# Ranking antibody Fv variants against a dodecin domain-containing protein

The target, a dodecin domain-containing protein: MSVLKVIEVLANSDKSWEDAAQTAVEQASKSVKNIRSVYINEQSATVKDGKMDNYRVNVKITFEVK

The starting Fv: VH: QVQLVQSGAEVKKPGASVKVSCKASGYTDIFSNINWMRQAPGQGLEWMGWIQPINGEATYADKFQGRVTFTLDTSISTAYMELSRLRSDDTAVYYCARIDDSEDVGTFALDIWGQGTLVTVSS VL: DVVMTQSPLSLPVTLGQPASISCRSSQSLLDPGGNNRLHWYLQKPGQSPQLLIYLASNRASGVPDRFSGSGSGTDFTLKISRVEAEDVGVYYCMQSLKTLRTFGQGTKLEIK

Co-folded model of the target and the binder:
Amino acid sequence: MSVLKVIEVLANSDKSWEDAAQTAVEQASKSVKNIRSVYINEQSATVKDGKMDNYRVNVKITFEVK
Amino acid sequence: QVQLVQSGAEVKKPGASVKVSCKASGYTDIFSNINWMRQAPGQGLEWMGWIQPINGEATYADKFQGRVTFTLDTSISTAYMELSRLRSDDTAVYYCARIDDSEDVGTFALDIWGQGTLVTVSS
Amino acid sequence: DVVMTQSPLSLPVTLGQPASISCRSSQSLLDPGGNNRLHWYLQKPGQSPQLLIYLASNRASGVPDRFSGSGSGTDFTLKISRVEAEDVGVYYCMQSLKTLRTFGQGTKLEIK
Repeated sequence: MSVLKVIEVLANSDKSWEDAAQTAVEQASKSVKNIRSVYINEQSATVKDGKMDNYRVNVKITFEVK
Repeated sequence: QVQLVQSGAEVKKPGASVKVSCKASGYTDIFSNINWMRQAPGQGLEWMGWIQPINGEATYADKFQGRVTFTLDTSISTAYMELSRLRSDDTAVYYCARIDDSEDVGTFALDIWGQGTLVTVSS
Repeated sequence: DVVMTQSPLSLPVTLGQPASISCRSSQSLLDPGGNNRLHWYLQKPGQSPQLLIYLASNRASGVPDRFSGSGSGTDFTLKISRVEAEDVGVYYCMQSLKTLRTFGQGTKLEIK
């Protein structure tokens, strides 16, 4: 039987929100198979000295379980 | 069936630390985030934060930042909450909870709860 | 932080009569996918909370159909069409839109 599951993952990056989301997918792929999509639920960044410093995402990762 | 089983009640003195365990059993996958809540006597539920099994990172509510640490031991499907520098107003029942709906489409509703762990802080 | 405000905080009800509990959020809980990230829990005396309603209006598995949820954006309602003795306890709303989850204060339902 095939079902879709969703996990919520926080990730961060010193580079960009896109890199943070990619990191989340890569980390999830070590534990789950058949990842189908990633949805960015929330983006934020810390700020230091007037510049964005650490990029944070909350993502939903959808995968299929057979 | 999926269960979260917590460690037993604890009595602590102010200034000490407590570590509560939350073990997953049954046929659930262990990749759902483990949320921690507490409930002081006669009070409502308070969200403390959560830990992600996928990468071991934790998020804490501001009120608990610096005093609480969440950890995981994925080899035994167990999450831990450690609260340090205990005060009398930390007396509460502490709960862990997670999602276990295989039909979940990203609700993140907490449908599996542990039985609760009473932590009493008294001199 | 998203503040969740419940009313009433105490709700005495006669057996067999309807009950209604309100939950209001300090900001919209509607996500970009069109889902309201609001959930209802019941904590029966001496027990852990149990999920009743997820995403504002969907009954969790095993929840009787006398429970229903409605609302959108900032205003949500849990209704019990006919209160039974086993419905006694404290009802909480919770939002999962933001990473930092928050609960309402709780509504204690009692049989009078």

The site consisted mostly of target strands, with a helix alongside. In the starting model, VH covered the strand from Lys5 to Leu10 and reached Gln27, Ala28 and Ser31 on the helix. VL met Tyr39, Glu42 and Asn58, and both chains contacted Glu8, Leu10 and Lys60.

Binder residues are marked VH or VL, and all others belong to the target. Numbering is sequential along each chain and follows no antibody scheme. All structures and outcomes here were computed, and none was tested experimentally. Each round changed the parent sequence, meaning the best design up to that point.

## Round 1: VH F108D

VH F108D, in CDR-H3, was predicted to be neutral, so the parent sequence stayed. The phenylalanine had rested against target Val6, Ile7, Glu8 and Lys60. Aspartate gave up that packing and formed a salt bridge with Lys60, while sitting close to the like-charged Glu8. The new ion pair may have offset those costs.

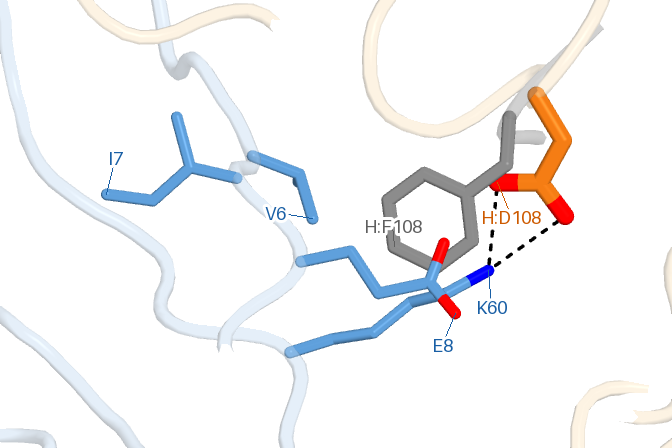
VH F108D, with the old side chain in gray, the new one in orange, and target Val6, Ile7, Glu8 and Lys60 in blue. Throughout, dashed lines are the polar contacts of just the one model drawn; the text counts only contacts that most of the models share.

## Round 2: VH Q52H

In CDR-H2, VH Q52H performed about as well as the parent sequence in silico and was not kept. Glutamine had lain against target Leu10 and hydrogen-bonded to its backbone, whereas histidine leaned on Val9. VH Phe31 also lost contact with Ser31 and Val32, and VL Thr99 with Leu10, at no apparent net cost.

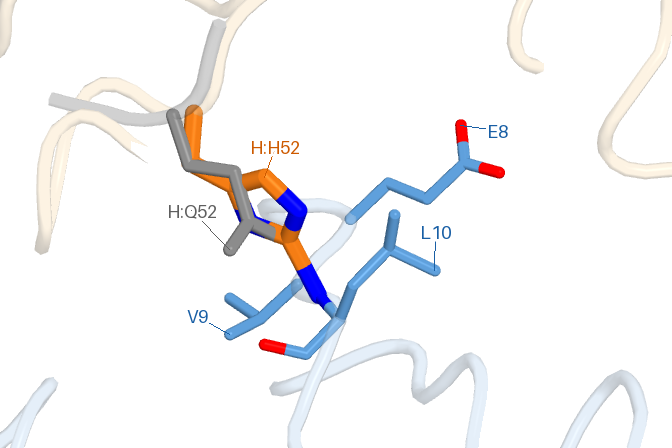
VH Q52H beside target Glu8, Val9 and Leu10.

## Round 3: VH E103D

The modelled interface improved with VH E103D, which entered the parent sequence. This CDR-H3 glutamate had only grazed target Val3 and Leu4, and aspartate made similarly faint contact with Leu4, Lys5 and Val6. Next door, however, VH Asp104 gained packing against Leu4. Since the charge was unchanged, the shorter side chain may have helped by letting the loop settle along the strand.

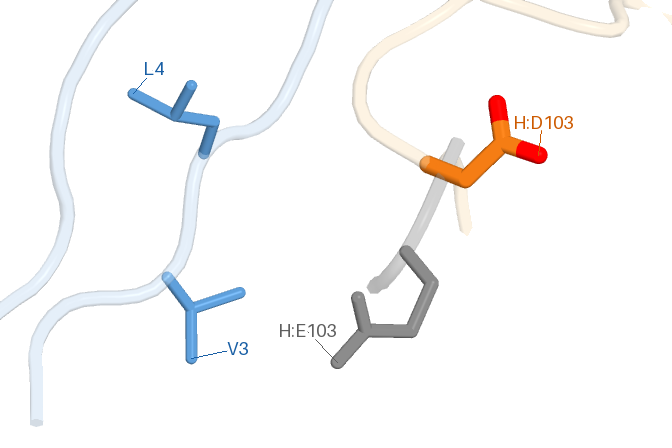
VH E103D near target Val3 and Leu4.

## Round 4: VH G106P

VH G106P was expected to reduce affinity sharply and was discarded. The CDR-H3 glycine had just brushed target Val6, while proline pressed against Lys60. VH Asp101 gained a salt bridge to Lys5 and a backbone hydrogen bond to Val6, and VH Phe108 traded Ile7 for Asn41. Meanwhile VH Asn55 lost its bond to the Leu10 backbone and its packing against Gln27. Proline restricts the backbone far more than glycine, and it probably shifted the Fv at the expense of CDR-H2.

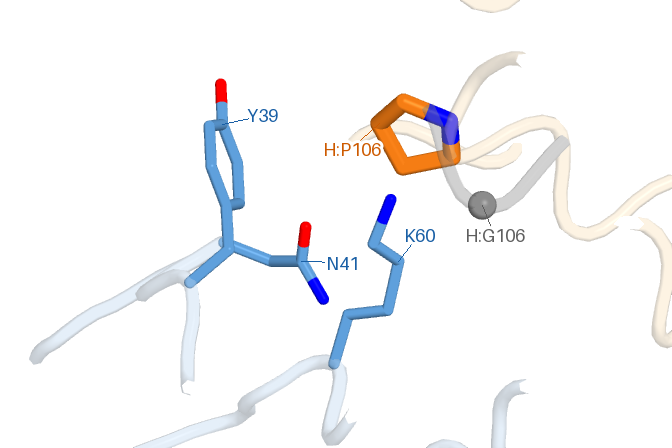
VH G106P, with the old binder laid onto the new pose, near target Tyr39, Asn41 and Lys60.

## Round 5: VL R101N

VL R101N, in CDR-L3, was predicted to be strongly deleterious and went no further. Arginine had formed a salt bridge with target Glu8, and with asparagine the Fv could not be placed reliably. A short, neutral amide offers neither the reach nor the charge of arginine, which suggests that this ion pair anchored the complex.

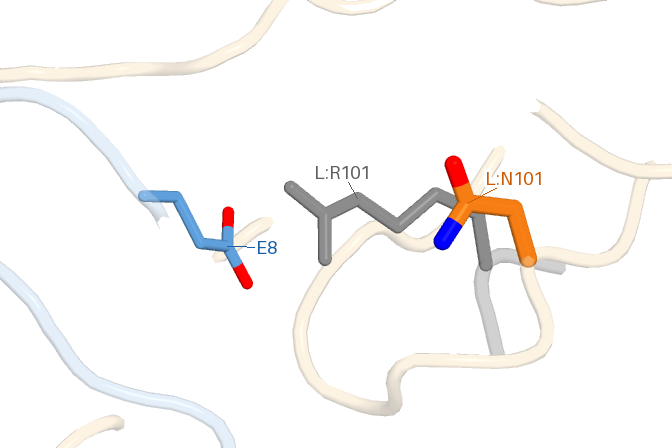
VL R101N with target Glu8.

## Round 6: VL R37D

The charge reversal VL R37D left the modelled interface about as good as before and was not retained. In CDR-L1, arginine had placed a positive charge near target Lys60. Aspartate removed it but scarcely reached the lysine. VL Asp31 lost its salt bridge to Lys60 and VH Asp104 its contact with Leu4, while VH Asp29 gained a salt bridge to Lys5. These effects may have cancelled out.

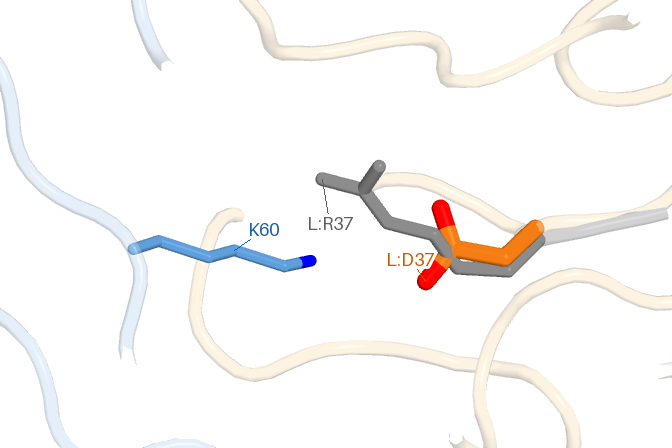
VL R37D with target Lys60.

## Round 7: VH I54V

Little effect on affinity was expected from VH I54V, and the parent sequence kept isoleucine. This CDR-H2 residue sat between strand and helix, against target Val9, Gln27 and Ala28. Valine held on to Val9 and Ala28, although the backbone of VL Leu97 lost its hydrogen bond to Asn41. A slightly smaller branched side chain apparently supplied the packing that mattered.

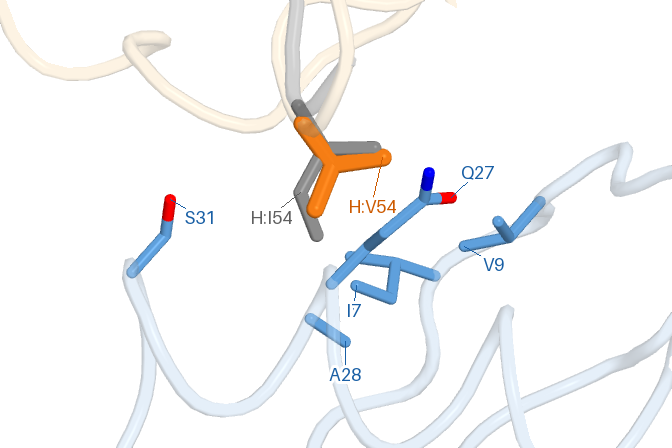
VH I54V among target Ile7, Val9, Gln27, Ala28 and Ser31.

## Round 8: VH F31Y

VH F31Y, in CDR-H1, was predicted to be neutral and was left behind. Phenylalanine had contacted target Ser31 and Val32 at the end of the helix. Tyrosine kept Val32 and exchanged Ser31 for Ile7 and Phe63, so this largely nonpolar patch seemed to accept either ring.

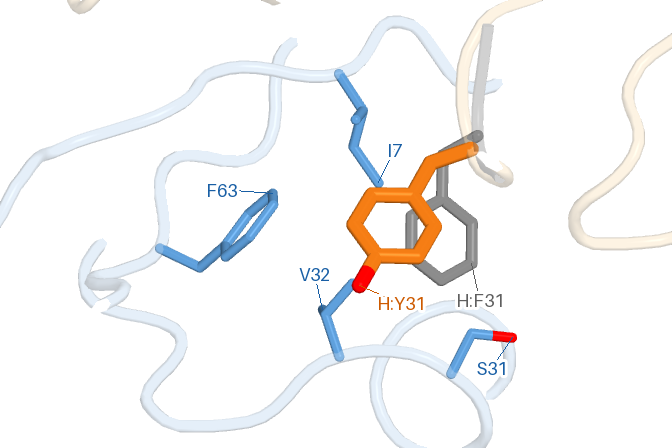
VH F31Y with target Ile7, Ser31, Val32 and Phe63.

## Round 9: VH D103P

VH D103P underperformed in silico, so aspartate stayed. Proline packed against target Leu4, where aspartate had only skimmed Leu4 through Val6. As in round 4, VH Asp101 gained bonds to Lys5 and Val6, VH Phe108 traded Ile7 for Asn41, and VH Asn55 lost its bond to the Leu10 backbone. VH Asp104 also came off Leu4. Both prolines may therefore have forced a similar unfavorable rearrangement.

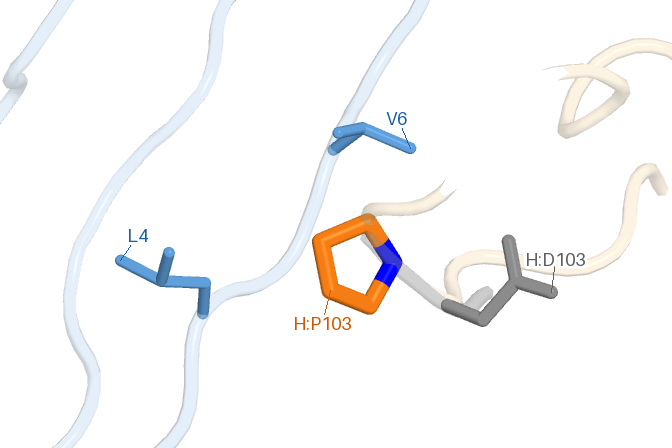
VH D103P beside target Leu4 and Val6.

## Round 10: VH D104M

With VH D104M the modelled interface deteriorated, and the change was dropped. Both side chains lay against target Leu4, so the contacts did not explain the result. Methionine might look the better partner for a leucine, but aspartate possibly suited the shape or solvent exposure of CDR-H3.

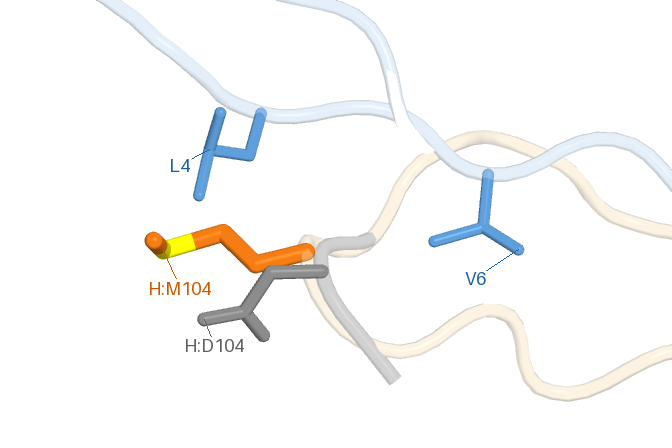
VH D104M beside target Leu4 and Val6.

## Round 11: VH I54Y

A large loss of affinity was expected from VH I54Y, which was rejected. Isoleucine had fitted against target Val9, Gln27 and Ala28, but tyrosine gave no trustworthy binding geometry. Given that valine was tolerated, the likeliest reading is that the space between strand and helix was too small for the ring.

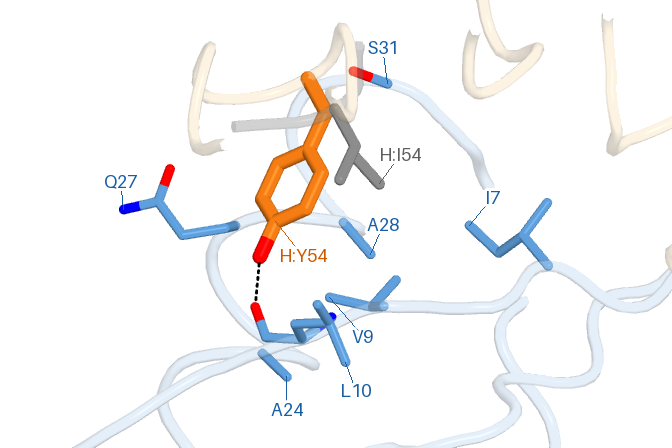
VH I54Y among target Ile7, Val9, Leu10, Ala24, Gln27, Ala28 and Ser31.

## Round 12: VL P32Y

VL P32Y roughly matched the parent sequence in silico and was not adopted. Proline and tyrosine each rested against target Tyr39 from CDR-L1. The larger ring found no additional partner, which may be why it brought no advantage.

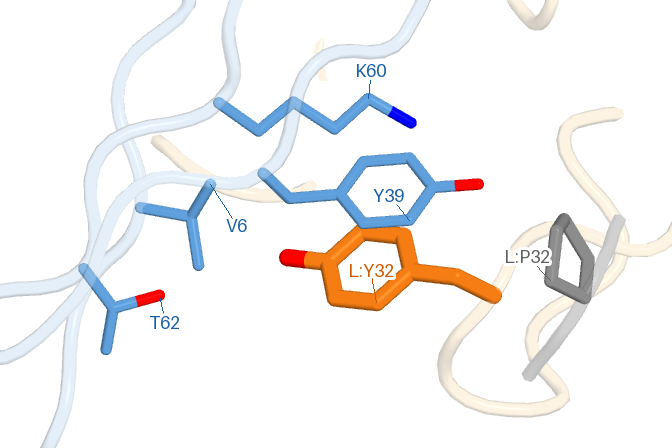
VL P32Y with target Val6, Tyr39, Lys60 and Thr62.

## Round 13: VL R37L

VL R37L was predicted to be beneficial and was carried forward. Leucine removed the positive charge near target Lys60 while making little contact itself, and VL Asp31 again lost its salt bridge to that lysine. Relief of repulsion was probably only part of the reason, because aspartate had removed the same charge without benefit. An uncharged, nonpolar residue may have suited this part of CDR-L1 better than either charge.

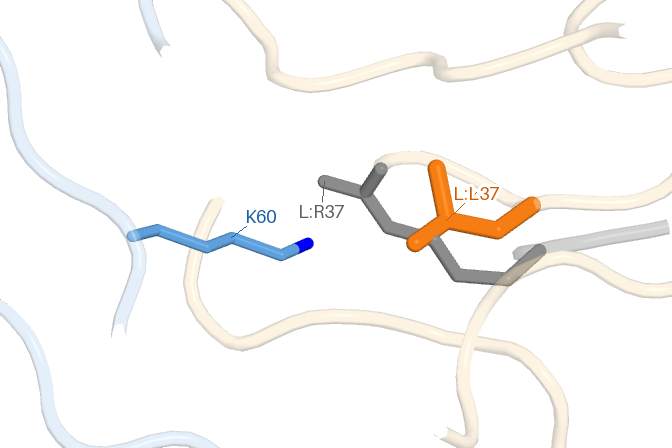
VL R37L with target Lys60.

## Round 14: VL L97H

In CDR-L3, VL L97H was expected to reduce affinity, so leucine remained. Both residues hydrogen-bonded to target Asn41 through their own backbone, and the differences lay across in VH. There, VH Phe31 gained contact with Ile7 and Val32, and VH Val105 with Val6. However, VH Asp104 left Leu4, and VH Asp103 lost a backbone-to-backbone hydrogen bond with Val6 that the parent sequence had by then. Those losses along the strand may have outweighed the added packing.

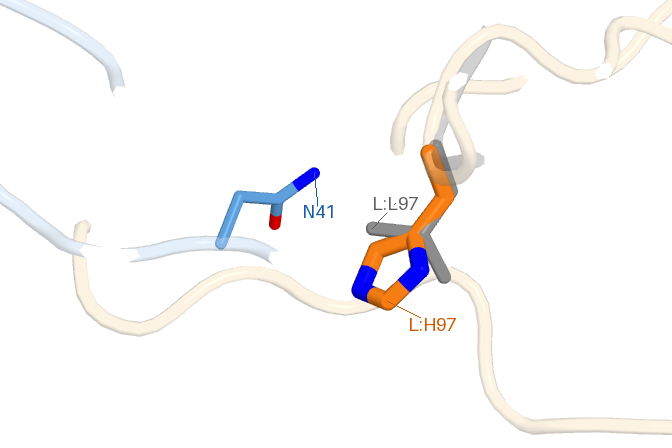
VL L97H with target Asn41.

## Round 15: VH Q52S

VH Q52S outperformed the parent sequence in silico and was kept. Glutamine had contacted target Val9 and Leu10 and bonded to the Leu10 backbone, whereas serine merely grazed Glu8. VH Thr59 now met Leu10 as VL Thr99 lost it, and VH Phe31 settled against Ser31 and Val32. A small residue may have let its neighbors approach the target, an advantage the bulkier histidine would not have offered.

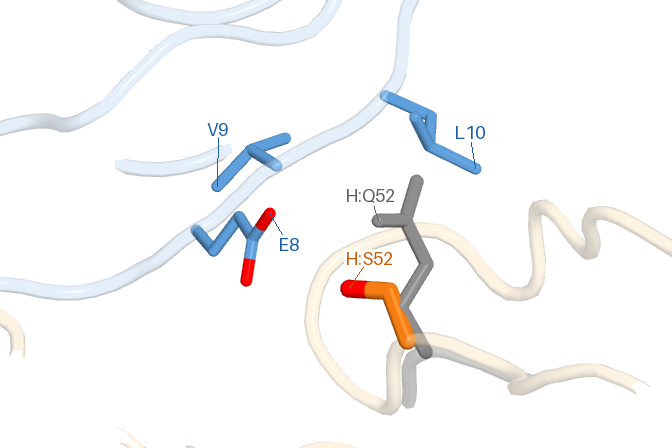
VH Q52S beside target Glu8, Val9 and Leu10.

## The best design: VH Q52S/E103D with VL R37L

The top-ranked Fv combined these three changes and outperformed the starting design by a wide margin in silico, with a confidently predicted interface.

Its sequence: VH: QVQLVQSGAEVKKPGASVKVSCKASGYTDIFSNINWMRQAPGQGLEWMGWISPINGEATYADKFQGRVTFTLDTSISTAYMELSRLRSDDTAVYYCARIDDSDDVGTFALDIWGQGTLVTVSS VL: DVVMTQSPLSLPVTLGQPASISCRSSQSLLDPGGNNLLHWYLQKPGQSPQLLIYLASNRASGVPDRFSGSGSGTDFTLKISRVEAEDVGVYYCMQSLKTLRTFGQGTKLEIK

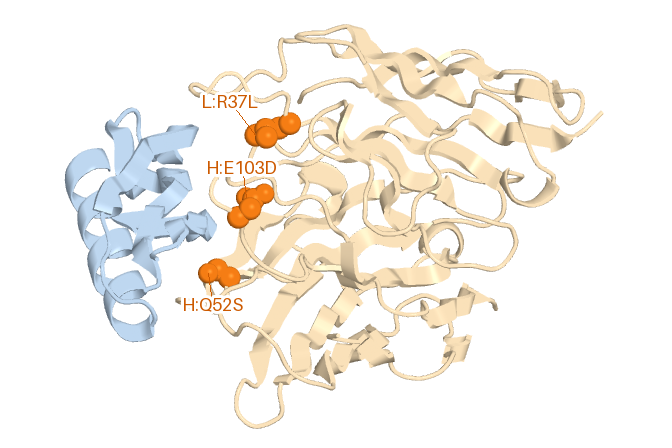
The whole final complex, with the target in pale blue, the binder in pale orange, and the side chains of VH Q52S/E103D and VL R37L as orange spheres.

## What this target wants from a binder

The predictions favored a binder that followed the target strand from Leu4 to Leu10. VH Asp103, VH Asn33 and VH Asn55 hydrogen-bonded to its backbone at Val6, Glu8 and Leu10, respectively. VH Trp50 and VH Phe108 supplied aromatic packing, although aspartate was tolerated at the latter position. VH Asp101 paired with Lys5, and Glu8 appeared to need a long, positive partner in VL Arg101. Further along, VL Leu97 and VL Thr99 made hydrogen bonds to the polar patch of Asn41, Glu42 and Asn58.

Around that core, the models preferred a compact branched hydrophobe at VH 54, a small serine at VH 52, aspartates at VH 103 and 104, and an uncharged leucine at VL 37 near Lys60. Tyrosine was acceptable but unhelpful at VH 31 and VL 32. The predictions argued against proline at VH 103 or 106, a bulky ring at VH 54, methionine at VH 104, histidine at VL 97, and giving up the salt bridge to Glu8.